User: The target is a winged helix-turn-helix domain-containing protein from Pseudomonadota.

Target sequence: MLPSYQDLMKPVLEAAKNEEVKLSNVVDLLAERFNLSEDERTELLPSGRQAAFTNRVGWAKTYLTKAGLLDSTRRGHFVITELGQDALISGEEINNQYLKHFDDFNAFTKQKNGDSSKVEETTLQRQTKFCARPTNKSTMN

Starting binder: SFDEADDDALIAFIDFKEAVEKGQKAKIASTANKVADKLERLAEEAKKSGDDYEEDEMTVQRFLSDFDELLAIIAAQ

Here is the predicted structure of the unmutated complex.
Amino acid sequence: MLPSYQDLMKPVLEAAKNEEVKLSNVVDLLAERFNLSEDERTELLPSGRQAAFTNRVGWAKTYLTKAGLLDSTRRGHFVITELGQDALISGEEINNQYLKHFDDFNAFTKQKNGDSSKVEETTLQRQTKFCARPTNKSTMN
Amino acid sequence: SFDEADDDALIAFIDFKEAVEKGQKAKIASTANKVADKLERLAEEAKKSGDDYEEDEMTVQRFLSDFDELLAIIAAQ
């Protein structure tokens, strides 16, 4: 049975702990680490758009990044942060409940300015953090 | 930018997922419409990606896959 995206959070974090990694390479690495059969590796979600395992690794990466445990260095690439290293060292189970301890994770779902209350401190921290992504070689304009 | 559209899509998607999981029928329609709007913008930004297109398309397909899944759950109720 395929792991859930929450089961994949710690493995994804570990994959990025020593160097910048690319998401597609992490999918391949974890498929090998979990000993996925070819059928499991290629099993599509019901929509037929994306393999289930690929989708779940992507969600694990996304949630870890919003919690501040990973840093998006450039498109599709990421590396562990100091908070991510601390999480691995802590021995804690890394899942959505664990991620709720981080203000950045809670911030991206709710709109509240200036309040130090962790429950209500959301969008300001997100805007500050993500608006400062300077490596844009891009070019989207 | 793609990164801004990605953040906006994620916020809308989490609101939609919560509405579906909690059975909040009034919020399901409004949050679904917001997700569709944000994913349209995200897909537009992905077309501008050049060398980053494969990674951006993975992100777009991730949202679309889970959106289709949640819509199918609603339709079965």

Model: All structures and binding outcomes here are computed predictions, and none has been measured.

User: True or false: F13Q strengthens predicted binding.

Model: False; predicted binding gets weaker. Phe13, on the binder's first helix, rests against the target's Trp59, which glutamine only grazes. Losing that aromatic packing probably explains the drop.

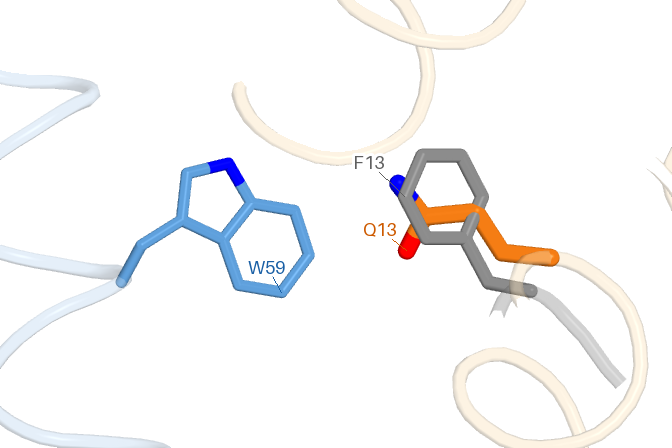
F13Q beside Trp59, with the old side chain gray, the new one orange and target residues blue. Each close-up shows one of several predicted models, with close polar atoms joined by dashes; the text follows the consensus of the predictions, so the two can differ.

User: Is the R62A, D68R variant predicted to improve on the best design so far?

Model: No, it is a large step backward. On the binder's third helix, Arg62 lies against the target's Asn55, Gly58 and Trp59, while Asp68 forms a salt bridge with its Arg49. The variant cannot be placed reliably, so its contacts are unknown. Lost packing and charge repulsion are both plausible causes.

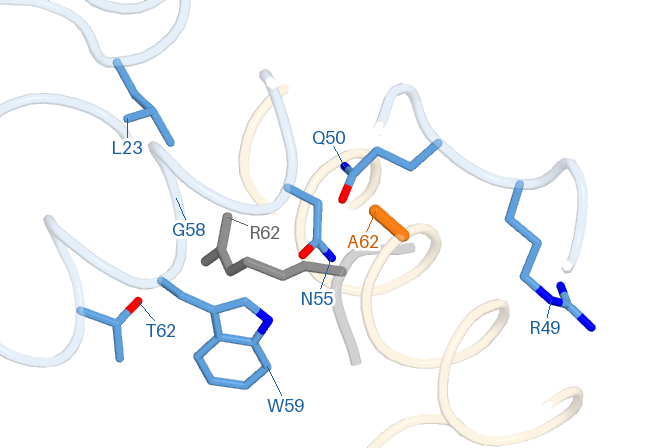
R62A laid onto the earlier pose, near the target's Asn55, Gly58 and Trp59.

User: What happens to binding with D66S?

Model: It is predicted to improve, and D66S carries forward. Like aspartate, serine at this third-helix position hydrogen-bonds to the target's Asn55 and Trp59. The pose shifts, and the binder's Arg62 gains a backbone hydrogen bond to Asn55. A small, neutral group may be cheaper to bury here than a charge.

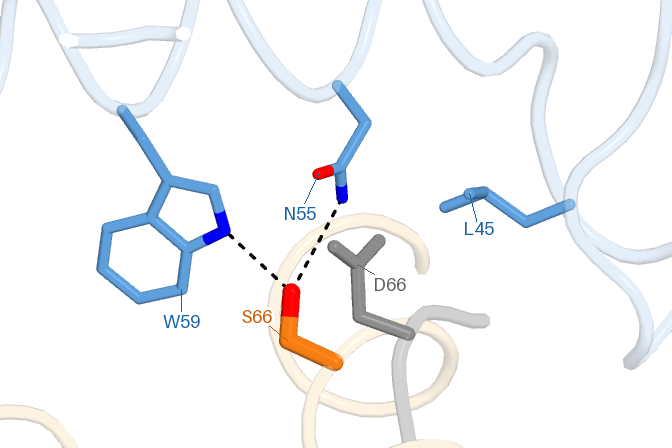
D66S with the target's Leu45, Asn55 and Trp59.

User: True or false: I14M with D15A strengthens binding.

Model: True, predicted binding improves, and both first-helix mutations stay. Ile14 touches the target's Thr109, whereas methionine also reaches Tyr63 and Phe108, plausibly filling an aromatic patch. Position 15 trades a salt bridge with the target's Lys110 for packing against Lys112. Neither mutation can be credited alone.

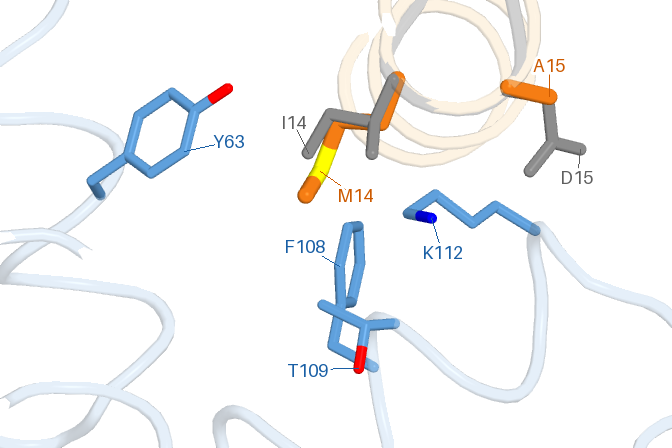
I14M and D15A with the target's Tyr63, Phe108, Thr109 and Lys112.

User: Does E4R beat the best design so far?

Model: No, they are predicted to be roughly equal, so it is set aside. Neither side chain at this first-helix position keeps contact with the target, which probably makes the charge reversal harmless.

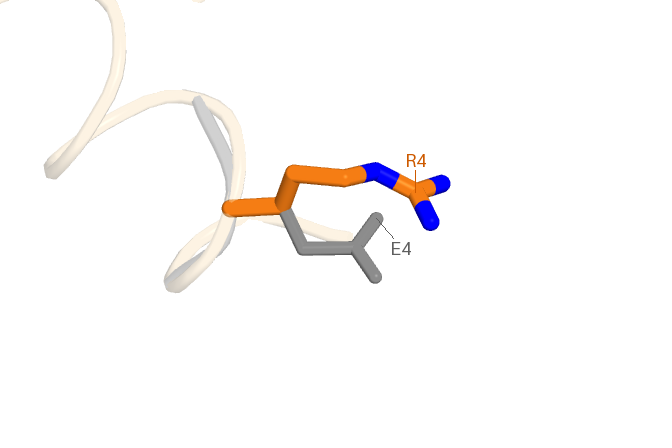
E4R, with no target residue close enough to draw.

User: What happens if we go with Q61E and R62M?

Model: Predicted binding gets much weaker. On the third helix, Glu61 adds a salt bridge with the target's Arg49. Met62 keeps arginine's main contacts and removes a positive charge near the target's Lys61. Both look helpful, so these contacts do not explain the loss.

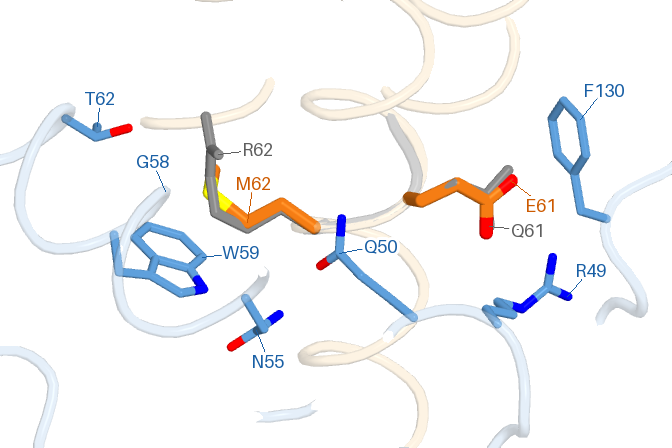
Q61E and R62M near the target's Arg49, Gln50, Asn55 and Trp59.

User: True or false: D7S, D56N and L64V together strengthen binding.

Model: False; modelled binding weakens. The binder's Asp7 and Asp56 form salt bridges with the target's Lys66 and Arg75, respectively. Ser7 loses contact and Asn56 substitutes a hydrogen bond, while Val64 still touches the target's Arg49. The missing charge pairs are the likeliest cause.

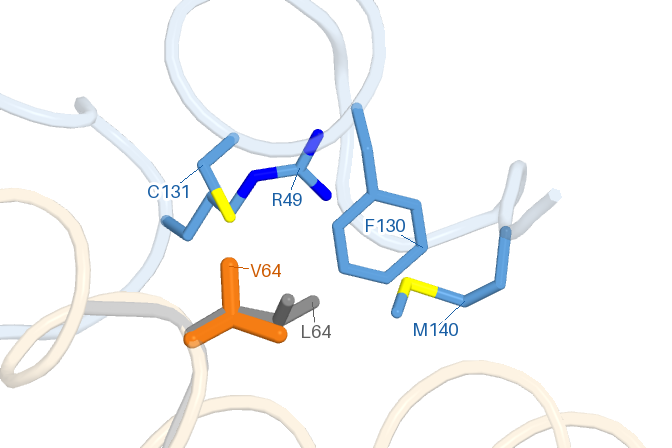
L64V near the target's Arg49 and Phe130.

User: Is A15D with T59I and R62N an improvement?

Model: No, the prediction is far worse. The binder's Asp15 gains a salt bridge with the target's Lys112, and binder position 59 still makes no lasting contact. The short Asn62 merely brushes the target's Gln50 and Asn55, giving up the packing on Gly58 and Trp59, which may outweigh the gain.

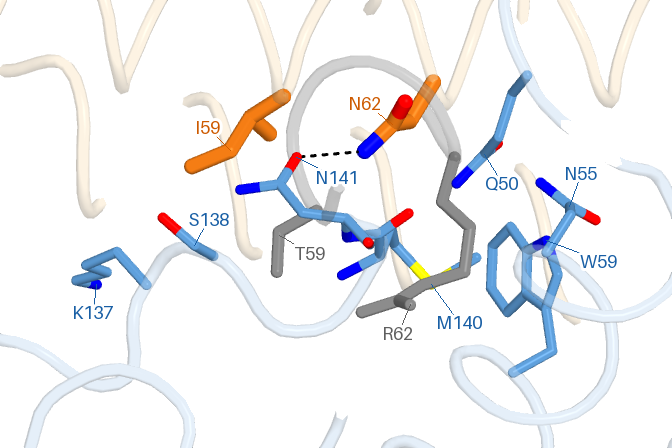
R62N and T59I with the target's Gln50, Asn55 and Trp59.

User: What do M14D, A15W and S65M do to binding?

Model: They weaken it greatly in the prediction. The binder's Trp15 and Met65 touch more of the target, the latter around Leu45, Arg49 and Gln50. But Asp14 puts a charge against the target's Tyr63 and Phe108, a likely penalty despite its hydrogen bond to Tyr63.

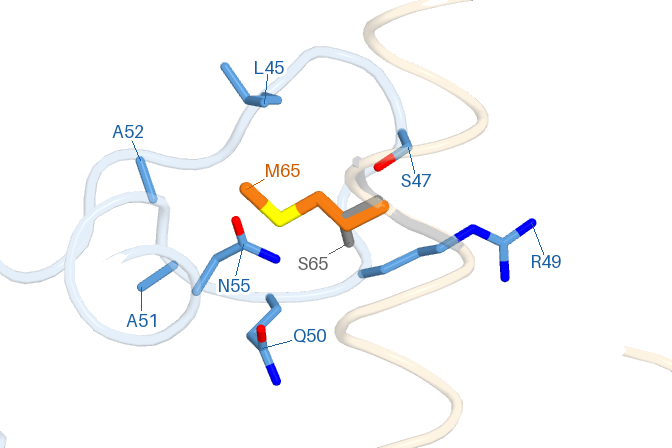
S65M among the target's Leu45, Arg49, Gln50 and Asn55.

User: True or false: K17R with E69D strengthens binding.

Model: False; predicted binding is essentially unchanged. The binder's Lys17 hydrogen-bonds to the target's Tyr5, while arginine packs on Tyr5 and Trp59 and bonds to Tyr63 instead. Binder position 69 moves from grazing the target's Leu45 to touching Pro46. Both keep their charge, perhaps making this an even trade.

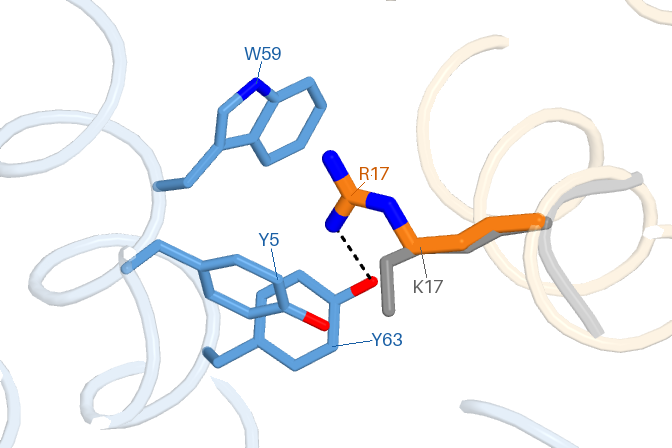
K17R with the target's Tyr5, Trp59 and Tyr63.

User: Does R62L with S65T improve on the best design so far?

Model: No, it is predicted to fall far behind. The binder's Leu62 packs on the target's Asn55, Gly58 and Trp59 but loses the backbone hydrogen bond, and Thr65 settles against the target's Leu45 and Gln50. Hydrophobic packing alone seems a poor substitute for arginine, though threonine may share the blame.

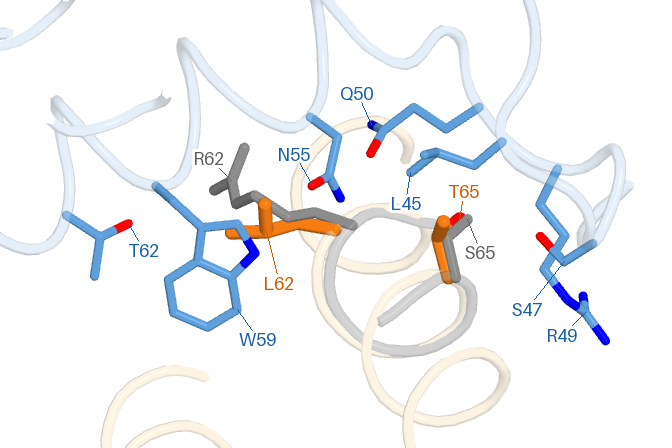
R62L and S65T near the target's Leu45, Gln50, Asn55 and Trp59.

User: What happens with F13A, A15S and D52A?

Model: Predicted binding drops sharply. The binder's Ala13 no longer reaches the target's Trp59, and Ala52 gives up a salt bridge with its Arg75. Ser15 adds a hydrogen bond to the backbone of the target's Lys112, apparently too little to compensate.

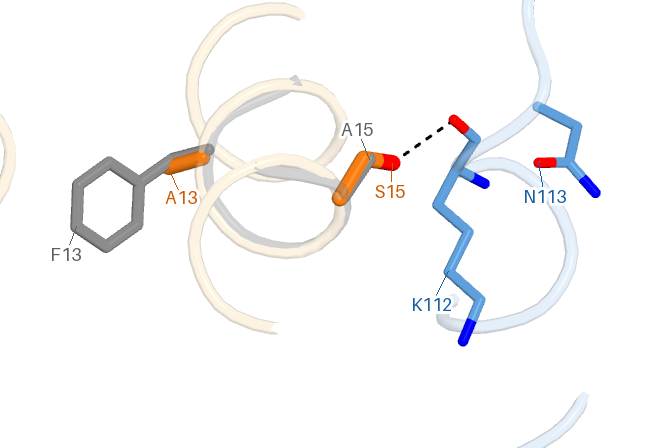
A15S and F13A with the target's Lys112 and Asn113.

User: True or false: D52S with E55A strengthens binding.

Model: False; computed binding stays about the same. These third-helix mutations remove salt bridges with the target's Arg75 and Lys22. However, the binder's Glu54 takes over Lys22, and its Met58 gains packing on the target's Leu23 and Ser24, which may offset the losses.

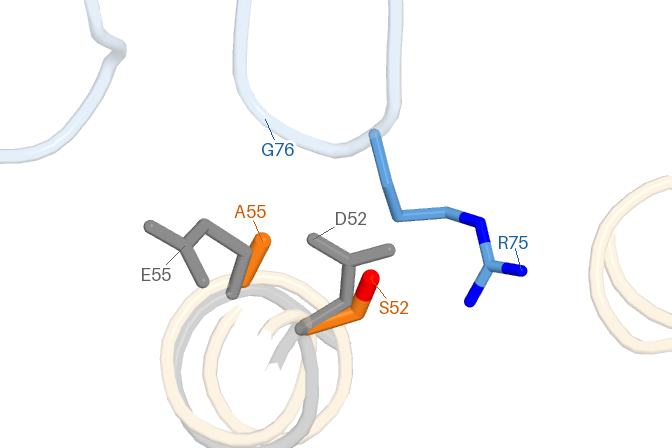
D52S and E55A beside the target's Arg75 and Gly76.

User: Is the R62Y, L64M variant an improvement?

Model: No, it is predicted to be much worse. The binder's Tyr62 keeps the backbone bond to the target's Asn55 but packs on Gln50 in place of Trp59, and Met64 has little contact with the target's Arg49. Either loss could contribute.

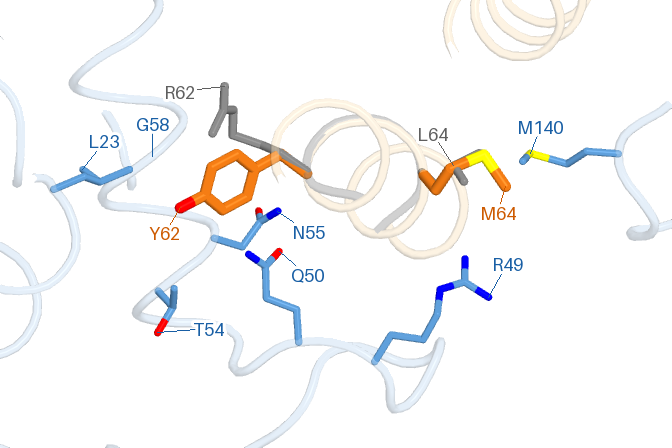
R62Y and L64M near the target's Arg49, Gln50, Asn55 and Gly58.

User: What happens to binding with L10I, Q61R and D68E?

Model: It is expected to weaken. The binder's first-helix Leu10 touches the target's Trp59, Thr62, Lys66 and Phe108, while isoleucine keeps only Thr62 and Phe108, suggesting a poorer fit. The binder's Arg61 bonds to the backbone of the target's Arg49, and Glu68 preserves the salt bridge to that residue.

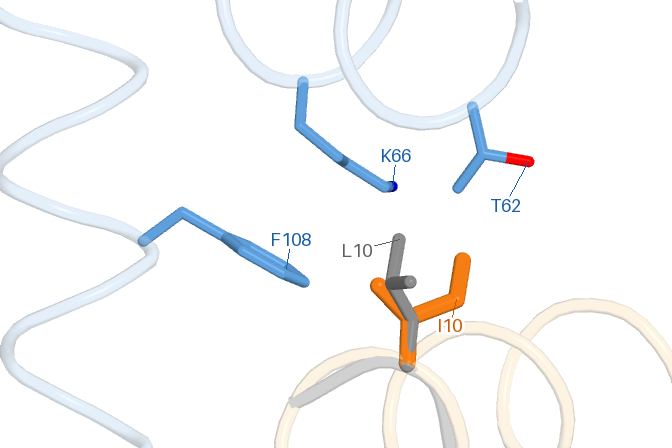
L10I with the target's Thr62, Lys66 and Phe108.

User: True or false: I11L, V35F and L71K strengthen binding.

Model: False; the prediction hardly moves. Like isoleucine, the binder's Leu11 packs against the target's Phe108, Gln111 and Lys112. Positions 35 and 71, on the second and third helices, make no sustained target contact before or after.

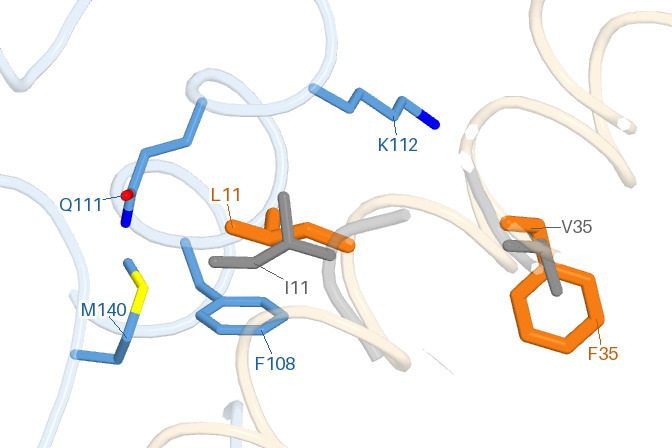
I11L and V35F with the target's Phe108, Gln111 and Lys112.

User: Does R62M alone beat the best design so far?

Model: No, it is a predicted step backward, which isolates the value of the binder's Arg62. Methionine keeps the contacts with the target's Asn55, Gly58 and Trp59, so these do not explain it. The pose shifts, and the binder's Asp3 loses its salt bridge with the target's Arg75, so the cost may be indirect.

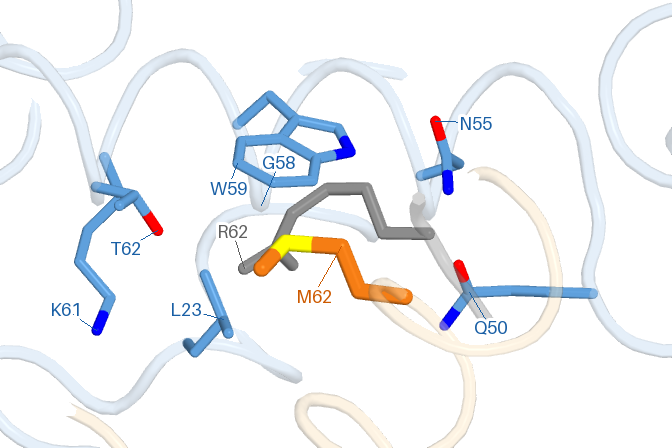
R62M among the target's Asn55, Gly58, Trp59 and Lys61.

User: What happens if we go with F63K, L64M and E69M?

Model: Predicted binding gets much weaker. The binder's Lys63 still touches the target's Trp59, but a charged chain probably suits that ring less than phenylalanine does. The binder's Met64 only skims the target's Arg49, and Met69 makes no stable contact.

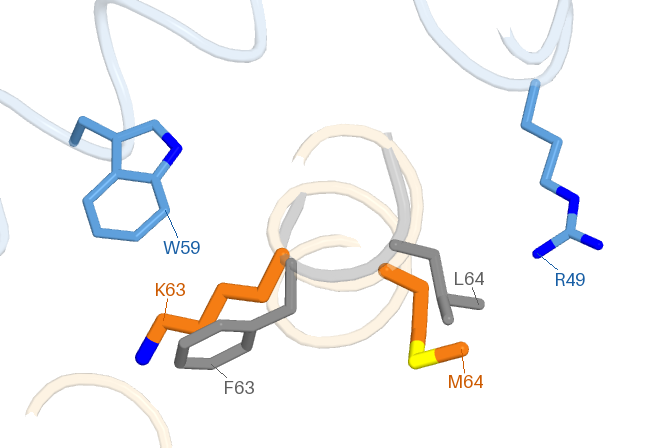
F63K and L64M with the target's Trp59 and Arg49.

User: True or false: E4R, I11L and F13Y together strengthen binding.

Model: True, predicted binding improves, and all three are kept. The binder's Tyr13 preserves aromatic packing on the target's Trp59. Leu11 still touches the target's Phe108 and Gln111, exchanging Lys112 for Thr109 and Asn113, while Arg4 makes no steady contact. E4R and I11L each appeared in a neutral variant, which hints at tyrosine without isolating it.

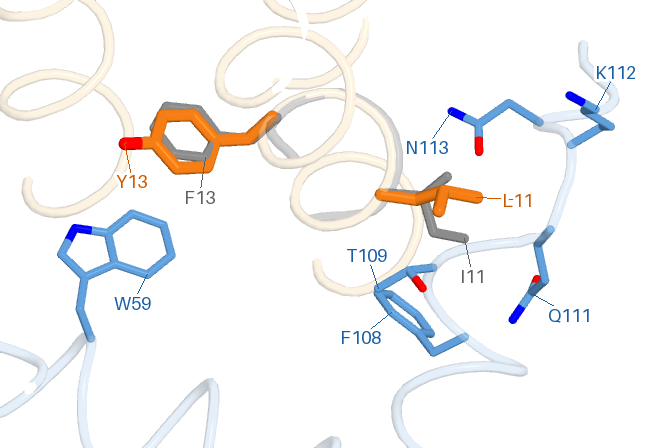
I11L and F13Y near the target's Trp59, Phe108, Thr109 and Asn113.

User: Which design is best overall?

Model: That last variant, carrying E4R, I11L, F13Y, I14M, D15A and D66S. It is predicted to bind far better than the start, with a confidently modelled interface.

Final binder: SFDRADDDALLAYMAFKEAVEKGQKAKIASTANKVADKLERLAEEAKKSGDDYEEDEMTVQRFLSSFDELLAIIAAQ

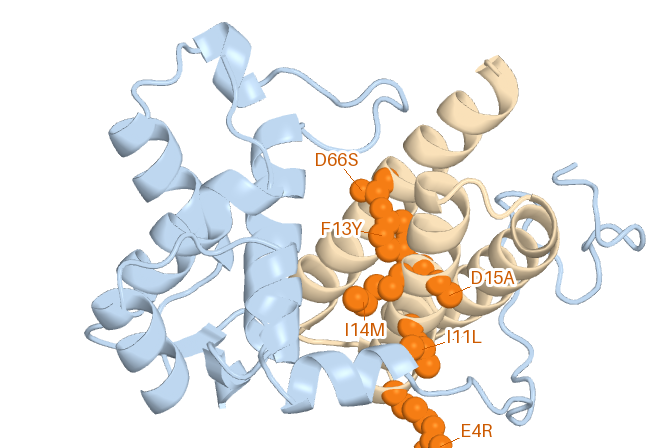
The final complex, with the target pale blue, the binder pale orange and changed side chains as orange spheres.

User: What does this target want from a binder?

Model: The predictions favor surrounding the target's Trp59 with aromatic side chains at binder positions 13 and 63, leucine at 10 and a small, neutral hydrogen-bonding residue at 66. They favor arginine at 62: every variant replacing it fares worse, despite its nearness to the target's Lys61. Hydrophobic side chains at binder positions 11 and 14 suit the patch around the target's Phe108.

Acidic residues at binder positions 7, 56 and 68 complement the target's Lys66, Arg75 and Arg49, while those at 52 and 55 appear dispensable. The predictions argue against losing the ring at 13 and against charges at 14 or 63. Only the preferences at 13, 62 and 66 rest on single mutations; the rest are inferred from combinations.